Q: What is the starting design, and how does it sit? It is a nanobody against an esterase from Reticulibacter mediterranei, with each chain numbered sequentially rather than by an antibody scheme.

Target: MEDFIIEDLRDHVNRTFHAKAGRWAIGGNSMGGYGAMRLGCKYPELFSSIWAHSGVYHQRDELIGVCPDPAEADIYRITEELAESEHKVEIAFDCGMEDYLLEHNRRLHTHMEQVGLTHLYVEYPGDHSWNYWDEHLQEALDQHSRVFARE

Starting nanobody: QVQLQESGGGLVQPGGSLRLSCAASGFTSRIAAMGWFRQAPGKEREFVAASIERLGKTNYADSVKGRFTISTDNAKNTVYLQMNSLNSGDTAVYYCAANTGYVHIDLKRMEAKYWGQGTQVTVSS

The two are predicted to dock like this:
């Protein structure tokens, strides 16, 4: 039986799913997408499947003076460390081509290729909206289910 | 030393069938999408079919829908193109294409980073 956990990071929703026999799945949109990516990549012993929608991916220098621990929030460091580890996590994320965060997502994708972190990045038509997220949620759930069946 | 190696081209009569294969090797990143393009003499290269296996999504050019089927073998990093009911309009060099990490969901607009050398398909009576 899958369990759902919803985390609301400000006005956005994180979702987690617990596989019957293994690690969790996690997803989210906007700030919740950042949260899903950060938690999923930082704790690969707990998460086997990540799908983030339209996430916010600041570089460390953009976090200085904004958050209490820029190094802990630094998704670029966290993904580099995951790439160097023995852990395997199914990572996917997407962004709308009209979303103001498009550059954040393209930047993270380029970084993941540079550090050798296997992932899937998809761009769709759409902007930073609930219509976009509603349209693309099912793909994330399908990935989570496929990963759970493999575990 | 990333490589895409096509095979299975050849001469076939109208109404016949061929199966193309493309084996991928040397990739250090997971392949996000694989597909087929073709180029007839004197024409621009055109999209034929592509697959995003992780999403279970495929797309075909209108001219081949119902006649061609793309499929994958993830264990071998291999994509196949089954071509049925071939006609003279299918004569072309067929190119395997792949991309890592990034996919535009409109697979006809796949901005492929990697290309094979091509395999000739000739439909002639």
């Amino acid at each position: 039986m899958e369990d759902f956990i919803i985390e609301d990071l400000r006005d956005h929703v994180n979702r987690t799913f617990h596989a019957k026999a293994g690690r969790w799945a996690i997803g989210g949109n906007s700030m919740g997408g950042y949260g899903a990516m950060r938690l999923g990549c930082k704790y690969p012993e707990l998460f086997s499947s990540i799908w983030a929608h339209s996430g916010v991916y600041h570089q460390r220098d953009e976090l200085i003076g904004v958050c209490p621990d820029p190094a802990e929030a630094d998704i670029y460091r966290i993904t580099e460390e995951l790439a160097e580890s023995e852990h395997k996590v199914e990572i996917a994320f997407d962004c709308g081509m009209e979303d103001y965060l498009l550059e954040h997502n393209r930047r993270l994708h380029t970084h993941m290729e540079q550090v050798g972190l296997t992932h899937l990045y998809v761009e769709y038509p759409g902007d930073h909206s609930w219509n976009y997220w509603d349209e693309h949620l099912q793909e994330a759930l399908d990935q989570h289910s496929r990963v759970f069946a493999r575990e | 030393q990333v490589q895409l190696q096509e095979s299975g081209g050849g001469l076939v009569q109208p109404g016949g069938s061929l199966r193309l294969s493309c084996a991928a090797s040397g990739f250090t990143s997971r392949i996000a999408a694989m597909g087929w393009f073709r180029q007839a003499p004197g024409k621009e290269r055109e999209f034929v079919a592509a697959s995003i296996e992780r999403l279970g999504k495929t797309n075909y050019a209108d001219s081949v829908k119902g006649r061609f089927t793309i499929s994958t073998d993830n264990a071998k990093n291999t994509v196949y193109l089954q071509m049925n009911s071939l006609n003279s309009g299918d004569t072309a060099v067929y190119y395997c294409a792949a991309n890592t990490g990034y996919v535009h969901i409109d697979l006809k607009r796949m901005e492929a980073k990697y290309w094979g050398q091509g395999t000739q398909v000739t439909v002639s009576s």

A: Every structure and binding effect described here is computed, not measured. The binder's CDR3 runs alongside a target strand, pairing backbone to backbone with target Tyr121 and Glu123. CDR2 covers target Trp51 and Leu120 and forms salt bridges to target Glu90 and Glu139. CDR1 also reaches target Glu90.

Q: What does the swap I105L do? In CDR3, binder Ile105 rests against target Val122 and Tyr124, and pairs its backbone with target Glu123.

A: Computed binding goes down, and the design has no reliable placement. Leucine branches farther from the backbone than isoleucine does, which may suit this strand pairing less well.

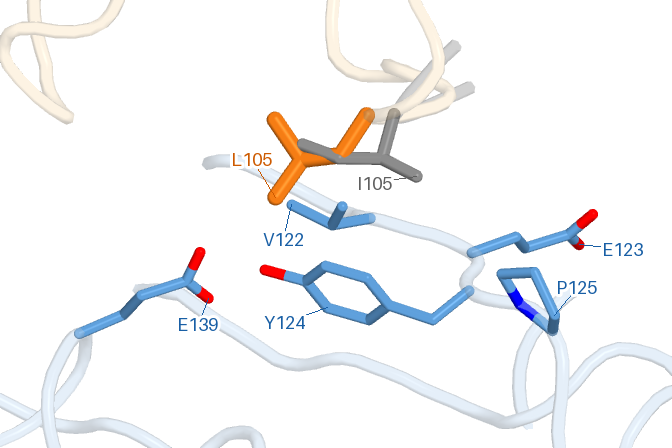
I105L near target Val122, Glu123 and Tyr124, with the old side chain gray, the new one orange and target residues blue. Each close-up shows one of several predicted models, with close polar atoms joined by dashes; a bond that most other predictions lack is treated as absent in the text.

Q: Back on the starting design, what about L55I? Binder Leu55, in CDR2, lies against target Trp51 and Leu120.

A: The modelled interface deteriorates. No dependable arrangement emerges, so the new contacts are unknown. Isoleucine is similarly hydrophobic, which suggests that shape matters on this patch.

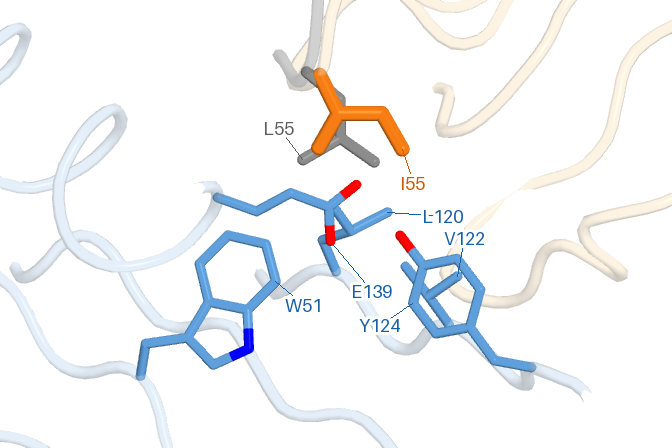
L55I with target Trp51 and Leu120.

Q: And R54K? Binder Arg54, in CDR2, leans on target Glu90 and Leu120 and forms a salt bridge with that glutamate. It hydrogen-bonds to the backbone of target Ile91 and His119, while its own backbone bonds to target Arg146.

A: Computed binding drops, leaving the nanobody's position uncertain. Lysine keeps the charge, but probably cannot reproduce the spread of hydrogen bonds from arginine's flat guanidinium group.

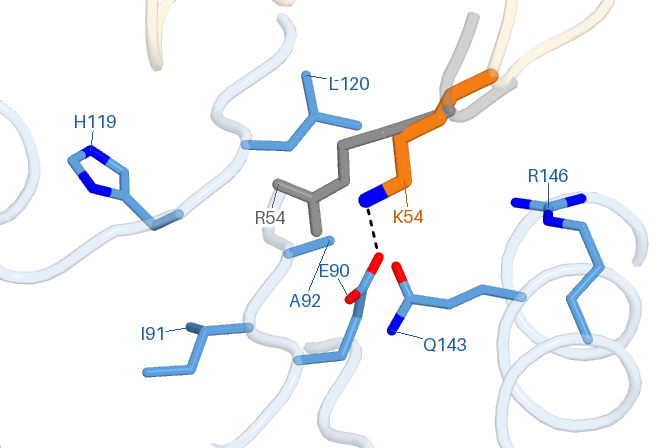
R54K with target Glu90, Ile91, His119, Leu120 and Arg146.

Q: Binder Gly101, in CDR3, pairs its backbone with target Tyr121. What happens with G101I?

A: The modelled interface deteriorates, and the prediction settles on no clear complex. A side chain may crowd the pairing, or the loop may need glycine's backbone freedom.

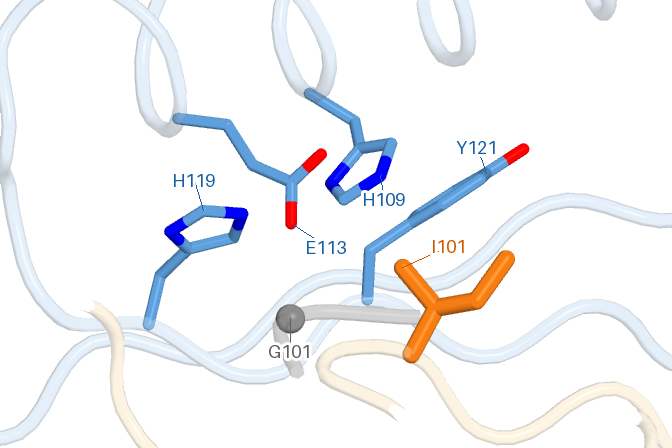
G101I laid onto the earlier design's pose, with target His109, Glu113, His119 and Tyr121.

Q: How does L55V fare, at the binder leucine touching target Trp51 and Leu120?

A: Computed binding goes down, with no trustworthy placement. Valine and isoleucine both branch right beside the backbone, so leucine's more distant fork may be what reaches this patch.

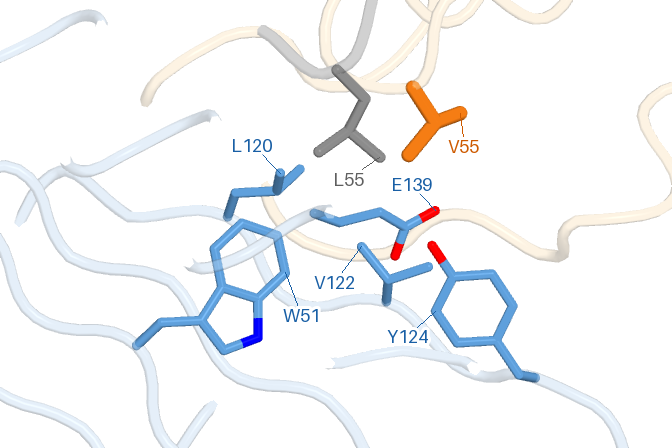
L55V with target Trp51 and Leu120.

Q: What about K57Q, Y102G and V103P together? Binder Lys57, in CDR2, forms a salt bridge with target Glu139. In CDR3, binder Tyr102 lies against target His109, Tyr121 and Glu123, hydrogen-bonding to the last. Binder Val103 touches target Leu120 and pairs with the backbone of target Tyr121 and Glu123.

A: The modelled interface deteriorates, and its geometry is unresolved. The swaps remove a charge, an aromatic ring and a backbone NH, any of which could be responsible.

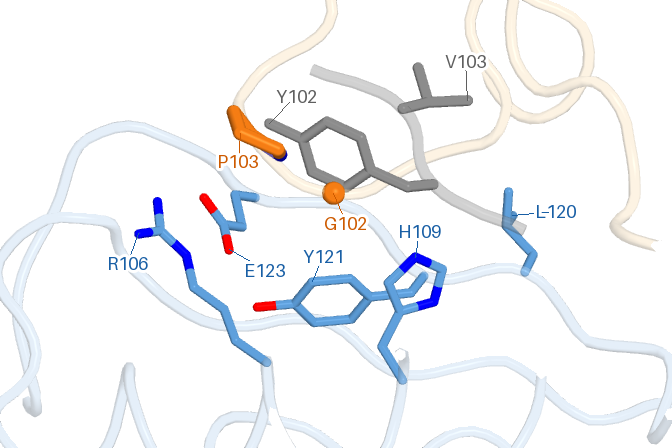
Y102G and V103P with target His109, Leu120, Tyr121 and Glu123.

Q: What does I105V do, where the binder's isoleucine meets target Val122, Glu123 and Tyr124?

A: Computed binding goes up, making this the running best. Binder Val105 keeps the backbone bond to target Glu123 and nestles against target Glu123, Tyr124 and Pro125. Binder Arg54 gains a hydrogen bond to target Gln143 but loses the one to target His119. Binder Lys57 gains one to target Tyr124, and binder Arg30 leaves target Thr118. Unlike leucine, valine keeps the strand-favoring branch beside the backbone, and its smaller size may let the loop settle better.

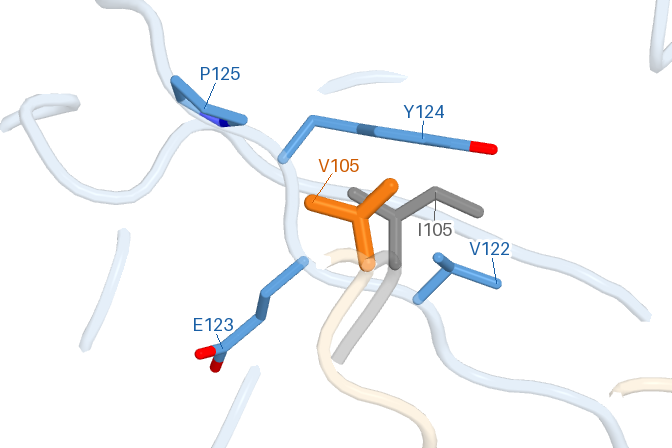
I105V with target Val122, Glu123, Tyr124 and Pro125.

Q: With I105V carried forward, what about R30K, A32L and R54L? In CDR1, binder Arg30 forms a salt bridge with target Glu90 but sits near the like-charged target Arg150, and binder Ala32 grazes target Leu120. Binder Arg54 engages target Glu90, Leu120, Gln143 and Arg146.

A: Computed binding goes down sharply, and no credible complex forms. Losing the polar bonds of Arg54's side chain is a plausible cause, though this design cannot separate the swaps.

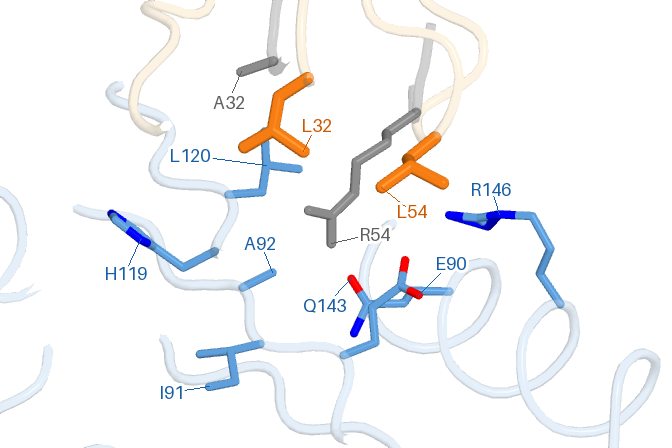
R54L and A32L with target Glu90, Leu120, Gln143 and Arg146.

Q: And T100S, Y102N and K113R, all in CDR3? Binder Thr100 hydrogen-bonds to target Glu113, which also forms a salt bridge with binder Lys113. Binder Tyr102 lies against target His109, Tyr121 and Glu123.

A: The modelled interface deteriorates greatly, with the placement left in doubt. Serine and arginine preserve a hydroxyl and a charge, so the lost ring is the likeliest suspect, but it is not isolated.

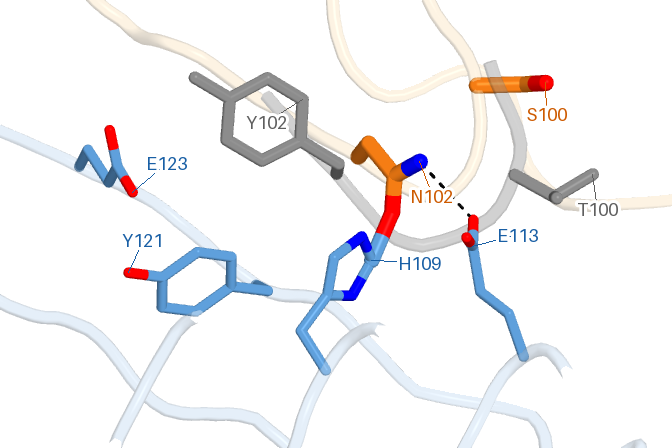
Y102N and T100S with target His109, Glu113, Tyr121 and Glu123.

Q: How do S29D, Y102I and V103T fare? Binder Ser29, in CDR1, brushes target Thr118. Binder Tyr102 contacts target His109, Tyr121 and Glu123, and binder Val103 pairs with the target strand.

A: Computed binding falls steeply, and no reliable contacts can be read. Isoleucine lacks tyrosine's flat face and hydroxyl, though the added charge or the polar threonine could also contribute.

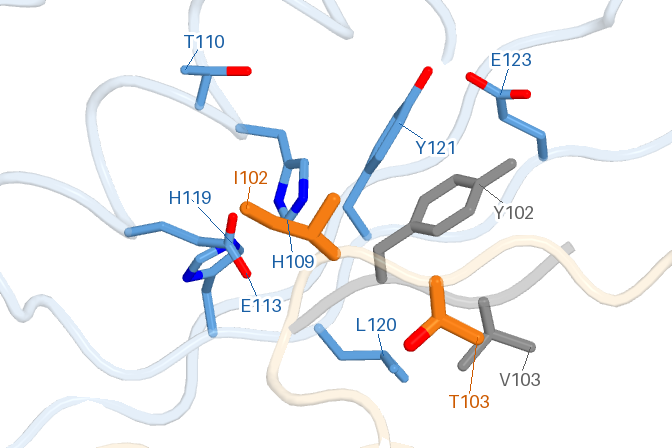
Y102I and V103T laid onto the earlier design's pose, with target His109, Leu120, Tyr121 and Glu123.

Q: What about R30H, G101W and V103I? Binder Arg30 bridges to target Glu90, binder Gly101 pairs with target Tyr121, and binder Val103 pairs with target Tyr121 and Glu123.

A: The modelled interface deteriorates markedly. Binder Trp101 keeps the backbone pairing, lies against target His109, Glu113 and His119, and hydrogen-bonds to that glutamate. Binder Ile103 touches target Leu120, and binder Ser29 gains a hydrogen bond to target Thr118. However, binder His30 only skims that threonine, with no salt bridge, and binder Ile103 and Val105 lack backbone bonds to target Glu123. The added bulk may pry the strands apart, outweighing the new contacts.

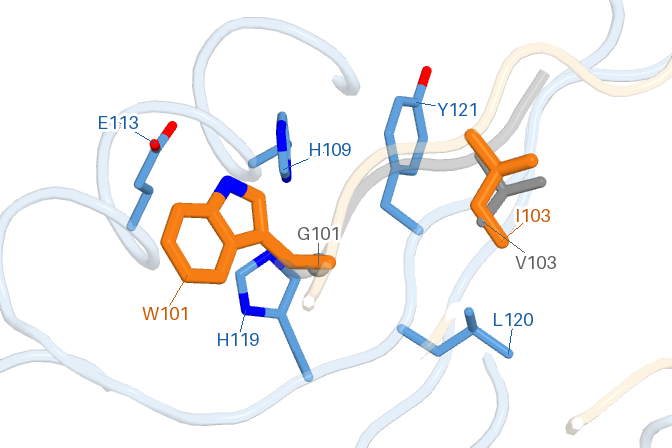
G101W and V103I with target His109, Glu113, His119, Leu120 and Tyr121.

Q: What does R54L do alone, replacing the binder arginine that engages target Glu90, Leu120, Gln143 and Arg146?

A: Computed binding goes far down, without a convincing placement. This swap is therefore enough for a large loss even without R30K and A32L. Leucine offers neither charge nor side-chain hydrogen bonds, which this polar site seems to need.

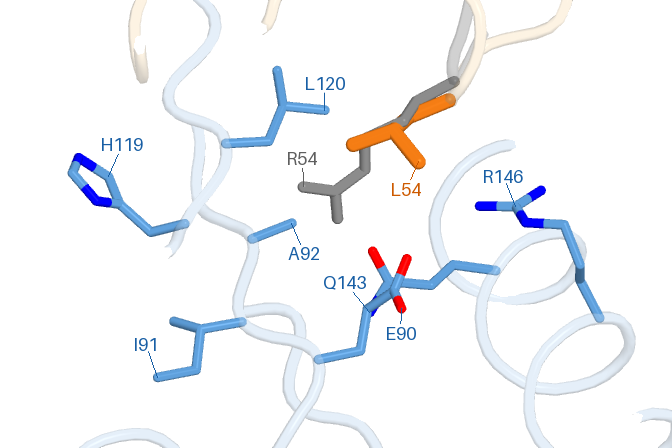
R54L with target Glu90, Leu120, Gln143 and Arg146.

Q: And S29A, G101R and V103T? Binder Ser29 lightly touches target Thr118, while binder Gly101 and Val103 pair with the target strand.

A: The modelled interface deteriorates severely, and the complex is poorly defined. Disturbed strand pairing would fit the other designs that replace Gly101, but the share of each swap is unknown.

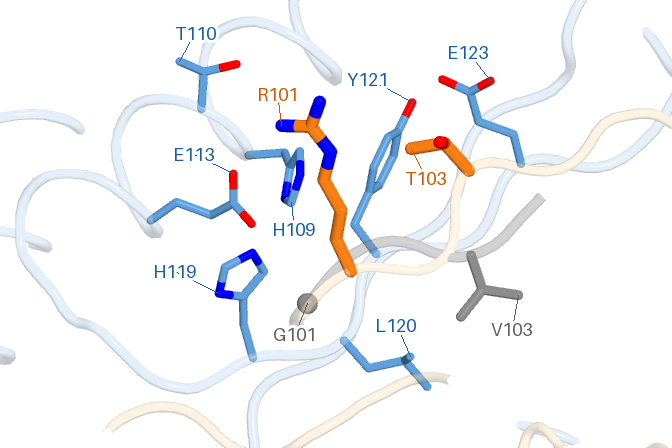
G101R and V103T laid onto the earlier design's pose, with target His109, Glu113, Tyr121 and Glu123.

Q: What happens with T28S, A32R and R54Q? Binder Thr28, in CDR1, makes no lasting target contact, binder Ala32 grazes target Leu120, and binder Arg54 holds its network around target Glu90.

A: Computed binding goes down by a wide margin, and the nanobody finds no clear seat. Glutamine can hydrogen-bond but is shorter than arginine and uncharged. That may explain the loss, as might crowding from binder Arg32.

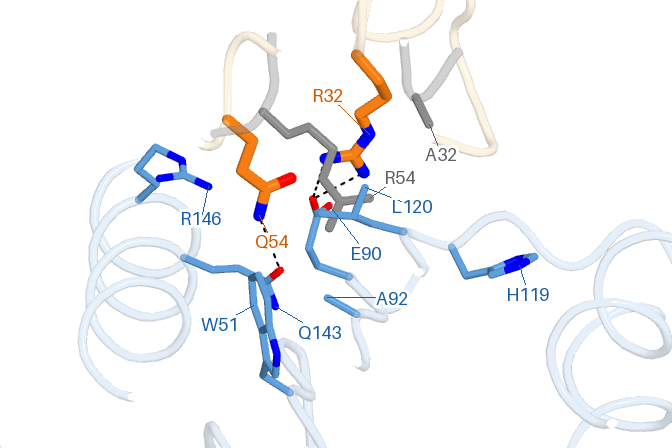
R54Q and A32R with target Glu90, Leu120, Gln143 and Arg146.

Q: What about T28Y, A33V and H104P? Binder Thr28 and Ala33, in CDR1, make no persistent target contact, and binder His104, in CDR3, rests against target Met97.

A: The modelled interface improves greatly, giving a new running best. Binder Tyr28 and Val33 still make no lasting contact, and binder Pro104 only brushes target Glu123. Binder Val105 now touches target Met97 but loses its backbone bond to target Glu123, and binder Arg30 loses its salt bridge with target Glu90. These contacts do not explain the gain. Proline may stiffen CDR3 in a useful shape, but no swap can be credited alone.

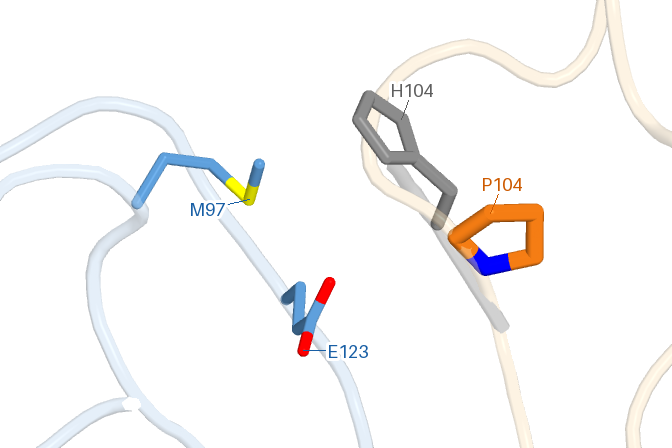
H104P with target Met97 and Glu123.

Q: Which design is best overall?

A: That one, carrying T28Y, A33V, H104P and I105V. Its interface is confidently predicted, with computed binding far above the start. Binder Arg30 now forms a salt bridge with target Glu113 and touches target Thr118.

Final nanobody: QVQLQESGGGLVQPGGSLRLSCAASGFYSRIAVMGWFRQAPGKEREFVAASIERLGKTNYADSVKGRFTISTDNAKNTVYLQMNSLNSGDTAVYYCAANTGYVPVDLKRMEAKYWGQGTQVTVSS

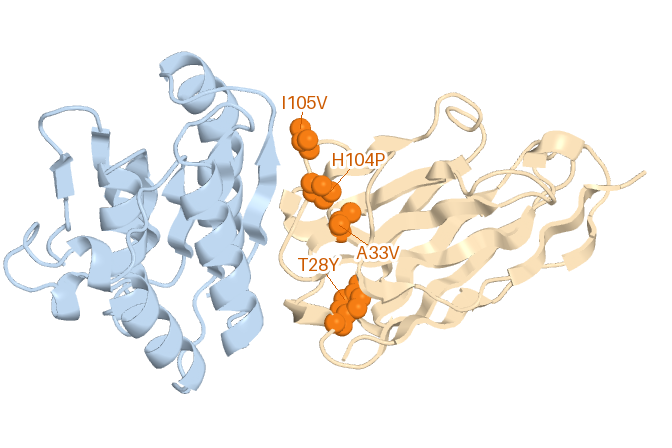
The whole final complex, with the target pale blue, the binder pale orange and side chains that differ from the start as orange spheres.

Q: What does this target want from a binder?

A: The predictions favor a CDR3 that pairs with the backbone of target Tyr121 and Glu123, using glycine at binder position 101 and valine at 103. They favor a small, beta-branched valine at binder 105, against target Tyr124 and Pro125. In CDR2, they favor arginine at 54 for the polar site around target Glu90, and leucine at 55 for target Trp51 and Leu120.

The best design also keeps binder Tyr102 against target His109, Lys57 at target Glu139 and Thr100 at target Glu113, though these are only swapped in combination. Likewise, binder Tyr28, Val33 and Pro104 are supported only as a set.

The predictions disfavor bulk at binder 101, beta-branching at 55, leucine at 105 and every replacement tried for Arg54, even one that keeps its charge.